# Substitutions in a minibinder against soybean auxin-induced protein 6B

The starting design was a helical, 74-residue minibinder against auxin-induced protein 6B from Glycine max.

Target sequence: MGFRLPGIRKASFSANQASSKAVDVEKGYLAVYVGEKMRRFVIPVSYLNKPSFQDLLSQAEEEFGYHHPNGGLTIPCSEDVFQHITSFLN

Starting binder: PPPGESPAARRARKRKFLRQMALELVASVRRQGLEDYAPEIIEAFRNIAYRIMKGQPRAAAEEVIDEFVTRLLQ

Predicted starting complex, target first:
């Protein structure tokens, strides 16, 4: 399994506003990939140590019990659950 | 989890999940340049591992944590 990935872009535009910068993720943030479609979200690193986020990870492990290798953090929960839980962490 | 899952199978499933997360986190730290956040990320992974391994022998969580820290700091 290779961990070298084609560029994760720092900007698109709604999000792609600094076209010359290839890195899409601000320092202190982490890209995560959620659900069967592997939708990409960007979260602060500090979310990893929030209890409700850790509950989300624990529940995802209990419900699915498997991981898809992707070269970035993947969370096997629905996008709706992810968005619901993280909306309280902003 | 599967019905009738043995305690050993439950522990193995949790270990596998954590090991994969550890590999993904290390890769993300290196790709995104998050090395300065390593202490915070290590503490978070440790807390995640204990939470997911709740009810398992403490050594099971600590084994995966040690593997993560070793890989992250290489």
């Amino acid at each position: 399994m290779g961990f070298r990935l084609p560029g994760i872009r720092k900007a698109s535009f709604s999000a792609n506003q600094a076209s010359s910068k290839a890195v899409d993720v601000e320092k202190g943030y982490l890209a995560v990939y959620v659900g069967e479609k592997m939708r990409r979200f960007v979260i602060p690193v500090s979310y990893l140590n929030k209890p409700s986020f850790q509950d989300l990870l624990s529940q995802a492990e209990e419900e699915f019990g498997y991981h898809h290798p992707n070269g970035g953090l993947t969370i096997p929960c629905s996008e709706d659950v992810f968005q619901h839980i993280t909306s309280f962490l902003n | 989890p599967p019905p009738g899952e043995s305690p050993a199978a439950r522990r193995a499933r949790k270990r596998k999940f954590l090991r994969q997360m550890a590999l993904e986190l290390v890769a993300s730290v290196r790709r995104q340049g998050l090395e300065d956040y390593a202490p915070e990320i290590i503490e978070a992974f440790r807390n995640i591992a204990y939470r997911i391994m709740k009810g398992q022998p403490r050594a099971a969580a600590e084994e995966v944590i040690d593997e993560f820290v070793t890989r992250l700091l290489q």

All structures and binding effects described here were computed, not observed.

The binder's first helix ran from target E61 and E62, which paired with its basic side chains, past target L57 and L73 to the strand carrying target Y29 and A31. Its second helix lay against the target's helical stretch from V45 to E61. This design was the first reference, meaning the best design so far, from which each mutant was made.

## 1. M21L, R31K, R51K

Binder M21 touched target L57 and L73, R31 hydrogen-bonded to target G71, and R51 met target Q54, D55 and S58. The change was predicted to be neutral for binding. Binder L21 kept only target L73, while K31 shifted to target R9 and A22. K51 preserved the salt bridge to target D55, so these conservative swaps probably retained enough of the original chemistry.

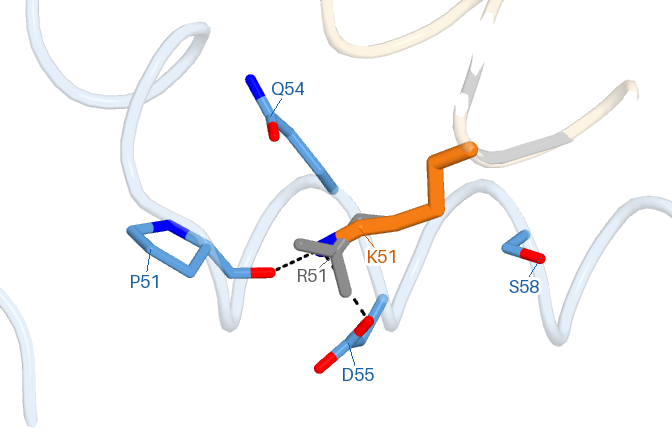
R51K beside target P51, Q54, D55 and S58, with the old binder overlaid on the new pose (old side chain gray, new orange, target blue). In every panel, a dashed line is a polar contact in that particular model; only those that persist from model to model count as bonds in the text.

## 2. R13H, K14R, E24N

Binder R13 and K14 paired with target E61 and E62, and E24 hydrogen-bonded to target T74. Predicted affinity stayed at parity. H13 and R14 still engaged target E61, and N24 bonded to the backbone of target G72, perhaps offsetting the lost interactions.

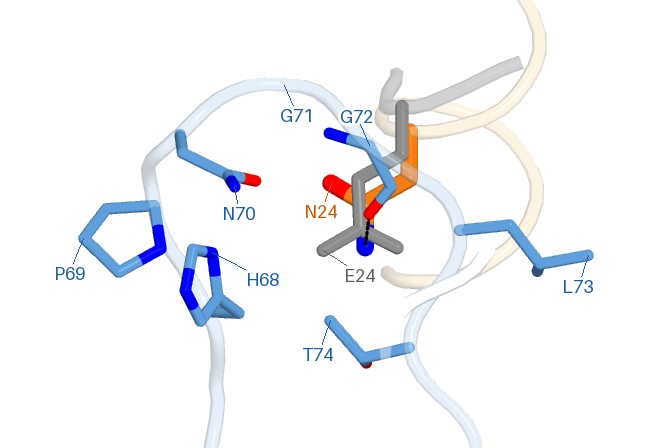
E24N beside the target segment from H68 to T74.

## 3. I48N

Binder I48 rested against target Q54 and L57. In the model, I48N left the binder no more or less sticky. Asparagine gave up target L57 but hydrogen-bonded to the backbone of target L48, apparently an even trade.

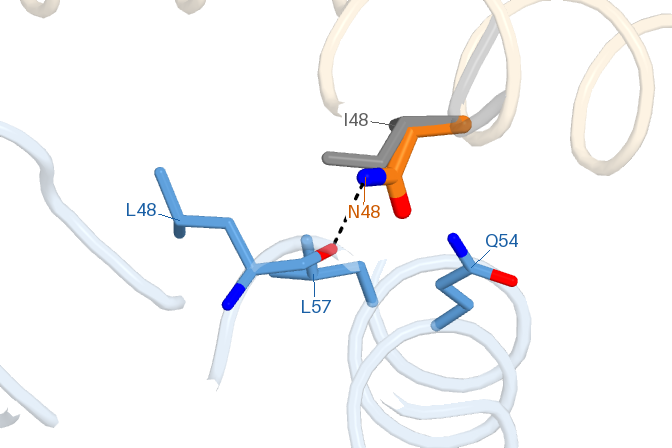
Binder I48N with target L48, Q54 and L57.

## 4. M21F, A22G, E24D

Binder M21 touched target L57 and L73, A22 had no steady partner, and E24 lay along target G72 to T74. Computed affinity improved, and this mutant became the reference.

F21 added target Y66 to methionine's contacts, D24 hydrogen-bonded to target Y66 and H68, and G22 remained unengaged. An aromatic ring and a shorter acid may together have accommodated the tyrosine, though no substitution was tested alone.

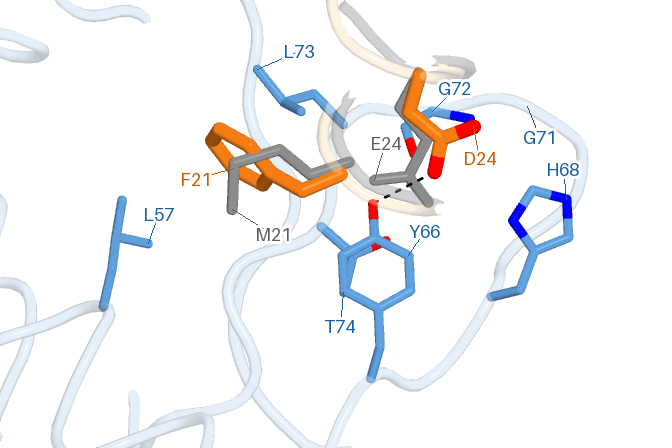
M21F and E24D with target L57, Y66, H68 and G71 to T74.

## 5. F17N

Binder F17 contacted target E61, G65, Y66 and P76. F17N was predicted to help binding slightly and was carried forward. Asparagine lost target P76 but hydrogen-bonded to target E61 and the Y66 backbone. A small amide plausibly suited these polar groups, to which phenylalanine could offer no such bonds.

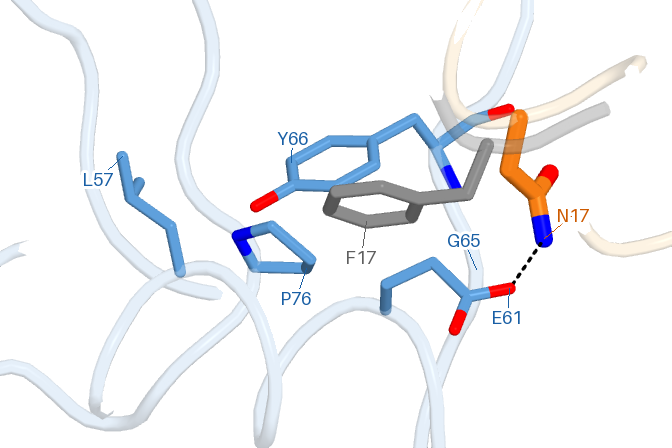
F17N with target L57, E61, G65, Y66 and P76.

## 6. N17F, Q20D, R71A

Binder N17 bonded to target E61 and Y66, Q20 touched that tyrosine, and R71 had no steady target contact. Predicted affinity matched the reference. F17 traded the hydrogen bonds for target P76, D20 stayed on target Y66, and A71 remained uninvolved. Binder D24 regained a bond to target Y66, which may have compensated.

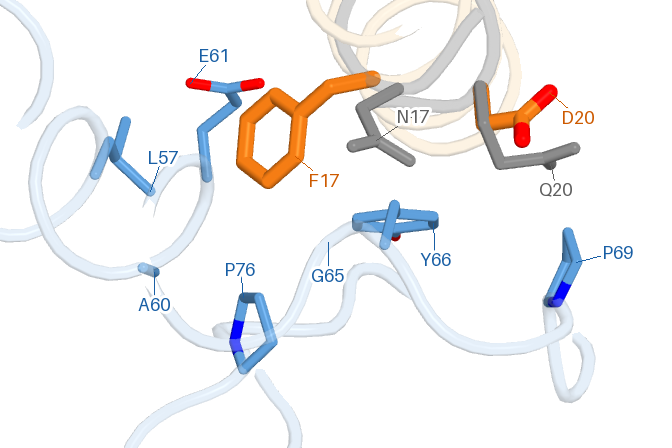
N17F and Q20D with target residues including E61, G65, Y66 and P76.

## 7. N17F, Y37K, R51K

Binder N17 bonded to target E61 and Y66, Y37 leaned on target G28, and R51 paired with target D55. The substitutions made the modelled binder less sticky.

Neither binder F17 nor F21 now touched target Y66, K37 moved to target V45, and K51 kept the salt bridge. N17F and R51K had each appeared in neutral mutants, casting suspicion on Y37K or the combination.

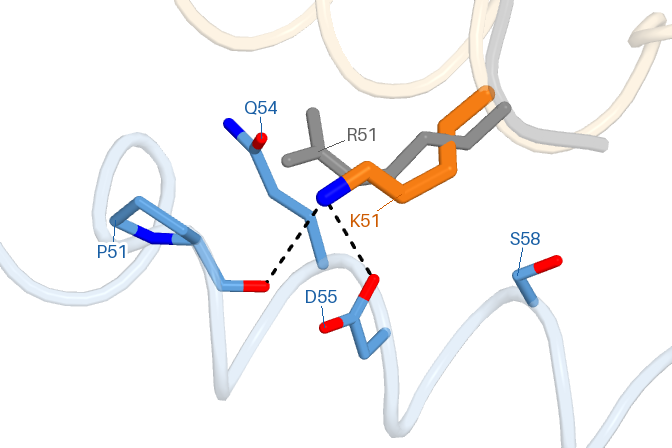
R51K with target P51, Q54, D55 and S58.

## 8. N17F, Q20D

Binder N17 and Q20 both contacted target Y66, with N17 also bonding to target E61. In silico, affinity was on par with the reference. F17 again reached target P76, and D20 touched target Y66 and H68. The agreement with mutant 6 suggested that R71A had mattered little and that asparagine's advantage was small or context-dependent.

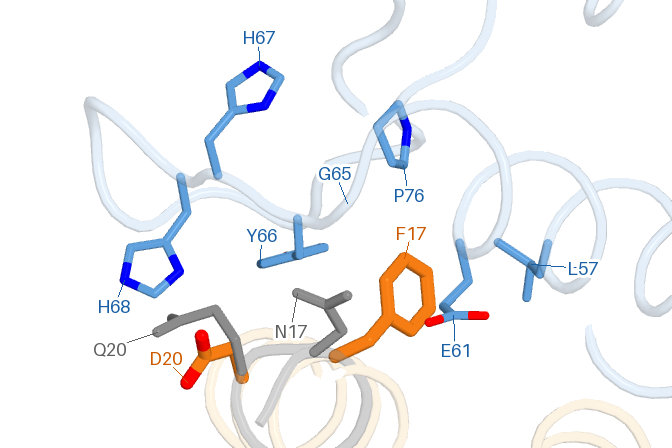
N17F and Q20D with target residues including E61, Y66, H68 and P76.

## 9. R10K, I48L

Binder R10 formed a salt bridge with target E62, and I48 touched target Q54 and L57. The pair was predicted to help binding slightly, and both entered the reference.

K10 had no steady contact. Binder L48 kept isoleucine's partners, and both its backbone and that of binder A44 bonded to target Q54. Leucine's different branching may have seated the helix better, although its effect was not isolated.

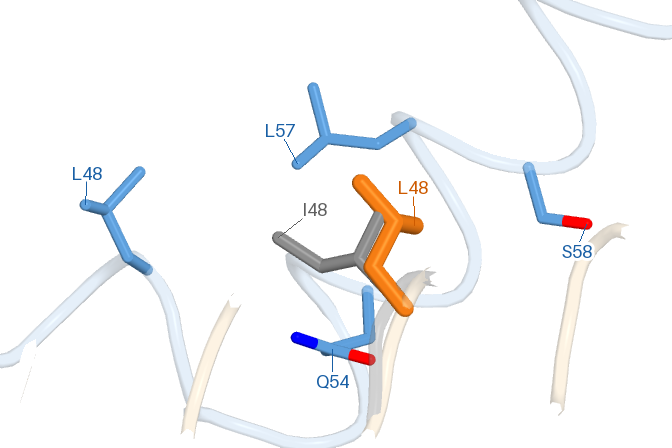
Binder I48L with target L48, Q54, L57 and S58.

## 10. N17F, F21L, Y37A

Binder N17 and F21 both met target Y66, while Y37 covered target K27 and G28. The mutant showed a slight loss of predicted affinity. Neither F17 nor L21 reached target Y66, and A37 only grazed target V45. Thinner packing against these two target loops was a plausible cause.

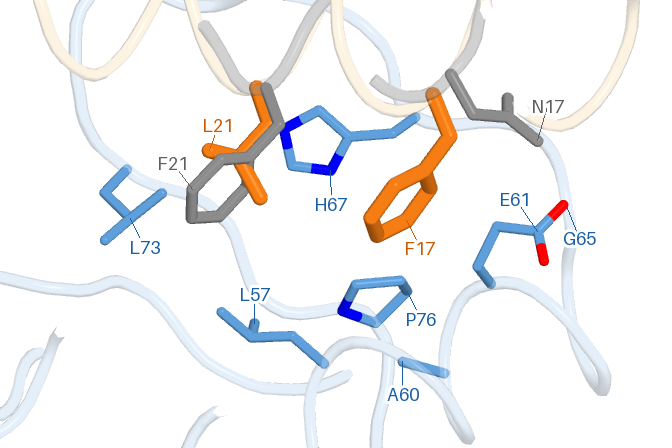
N17F and F21L with target residues including L57, E61, H67, L73 and P76.

## 11. Q32W, R51L

Binder Q32 hydrogen-bonded to the backbone of target Y29 and A31, and R51 paired with target D55. The modelled binder was about as sticky as before. Those polar links disappeared, but W32 lay against target V25, L30 and A31, and L51 against target Q54 and S58. Nonpolar packing may have made up the difference.

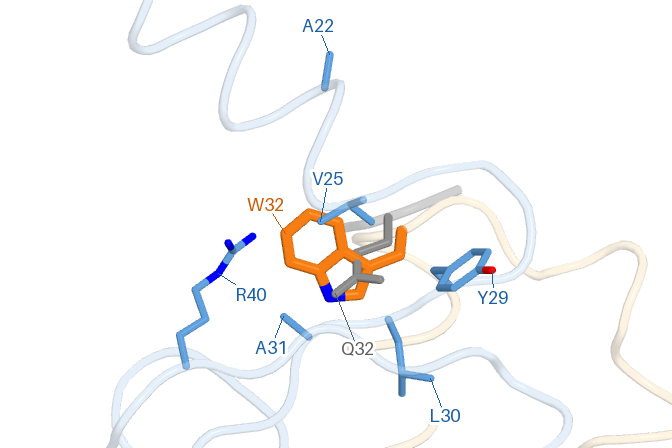
Q32W with target A22, V25, Y29, L30, A31 and R40.

## 12. Q32L, N47H, R51H

Binder Q32 bonded to the target strand, N47 to target N49, and R51 paired with target D55. Computed affinity declined relative to the reference. H47 kept its partner, H51 replaced the salt bridge with hydrogen bonds to target D55 and S58, and L32 lost the strand bonds. Leucine may have lacked tryptophan's compensating bulk, though the histidines could also have contributed.

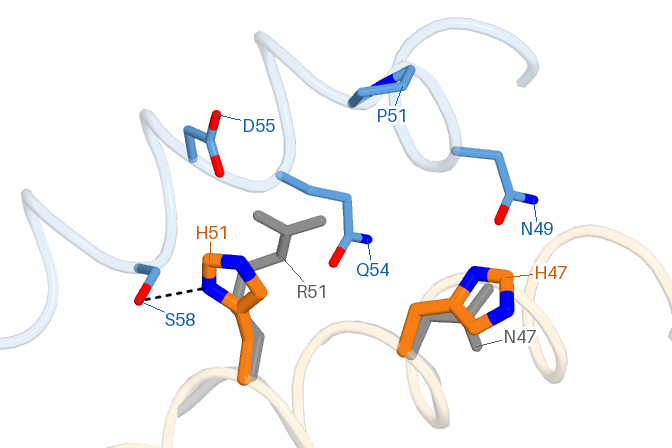
R51H and N47H with target N49, P51, Q54, D55 and S58.

## 13. P1H, S28H

Binder P1 only brushed target E62, as S28 did target L30, G72 and L73. The change was predicted to hurt binding.

H1 bonded to target E62 and H28 to the backbone of target A31. However, binder D24 lost target L73, and Q32 lost its bond to target Y29. The larger side chain at position 28 may have crowded its neighbours.

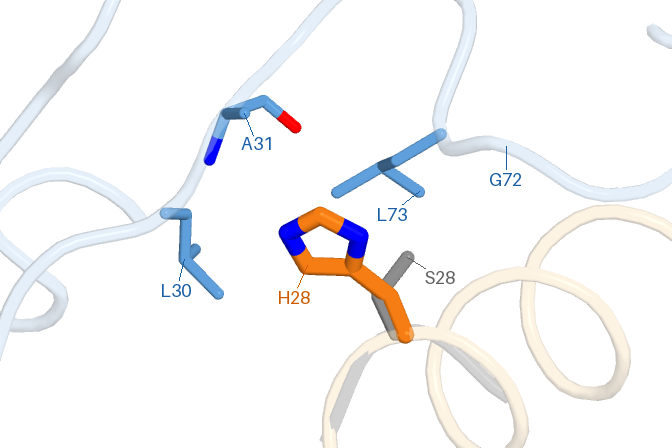
S28H with target L30, A31, G72 and L73.

## 14. F21L, E43N, I52M

Binder F21 touched target L57, Y66 and L73, E43 scarcely reached target N49, and I52 met target S58 and E61. Predicted affinity held level. N43 and M52 mirrored their predecessors' contacts. L21 lost target L57 but, unlike in mutant 10, retained target Y66, suggesting that a ring was not essential here.

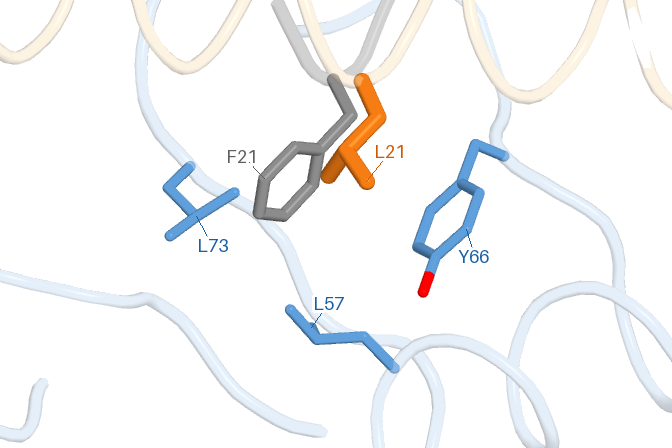
F21L with target L57, Y66 and L73.

## 15. N17V, L25M, E40F

Binder N17 bonded to target E61 and Y66, L25 touched target L73, and E40 rested on target V45. In the prediction, the binder became far less sticky.

M25 added target L30 and L48, and F40 added target S46 and N49. Yet V17 lacked asparagine's hydrogen bonds, and binder positions 17, 20 and 21 all lost target Y66. That disruption may have outweighed the added packing, but no single substitution could be blamed.

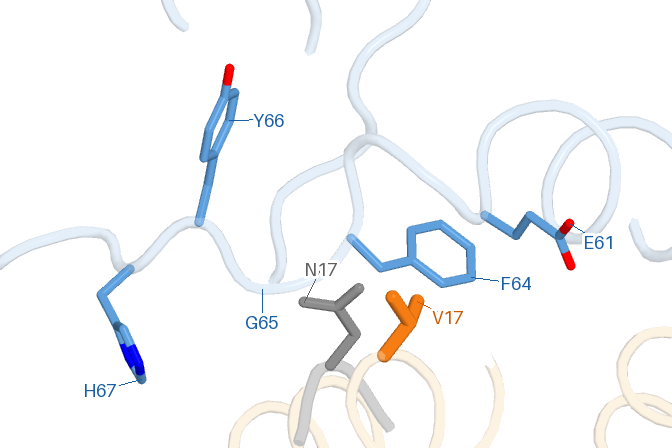
N17V with target E61 and F64 to H67.

## 16. Q32I, L48Q, I52R

Binder Q32 bonded to the target strand, binder L48 touched target Q54 and L57, and I52 met target S58 and E61. In silico, affinity fell below the reference. Q48 added hydrogen bonds to target Q54, but I32 lost the strand bonds and R52 lost target S58. The new polar contacts apparently did not repay those losses.

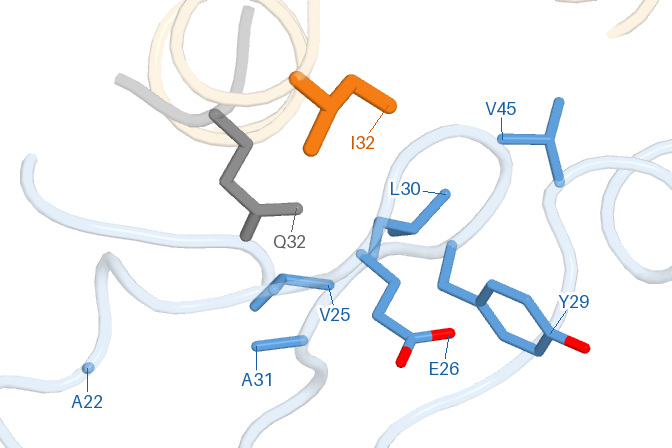
Q32I with target residues including V25, Y29, L30 and A31.

## What the target wants from a binder

The best design was mutant 9, carrying R10K, F17N, M21F, A22G, E24D and I48L. Its predicted binding was far better than that of the start, with a confidently modelled interface.

Final binder: PPPGESPAAKRARKRKNLRQFGLDLVASVRRQGLEDYAPEIIEAFRNLAYRIMKGQPRAAAEEVIDEFVTRLLQ

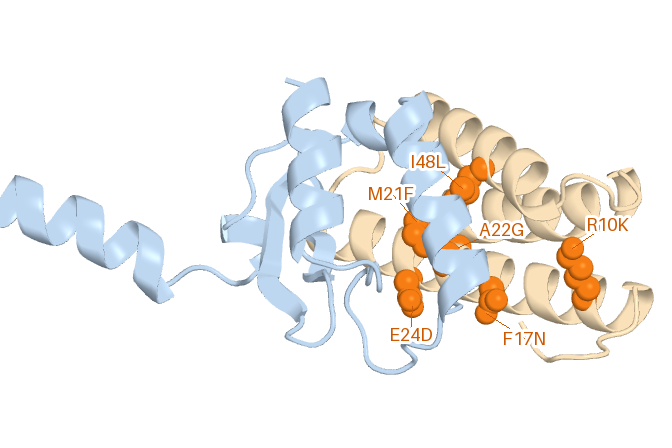
The final complex, with the target pale blue, the binder pale orange and side chains that differ from the start as orange spheres.

On the binder's first helix, the predictions favored a hydrophobic residue at 21 against target L57, Y66 and L73, supported by D24 and L25. They mildly preferred a small amide at 17 for target E61 and the Y66 backbone. A basic residue at 14 complemented target E61 and E62. Position 32 suited glutamine, which bonded to the target strand, although tryptophan was tolerated.

Further along, the favored design kept an aromatic residue at 37 over target K27 and G28, with binder L34, E40 and I41 around target V45. Nonpolar side chains at 44, 48 and 52 lined the target's helical face. The salt bridge from binder R51 appeared dispensable.

The predictions disfavored combinations that pulled the first helix off target Y66, removed binder Y37, enlarged S28, or put leucine or isoleucine at 32. These cautions all came from grouped substitutions, and several of those mutants gained contacts while losing predicted affinity, so each new contact is best weighed against what it displaces.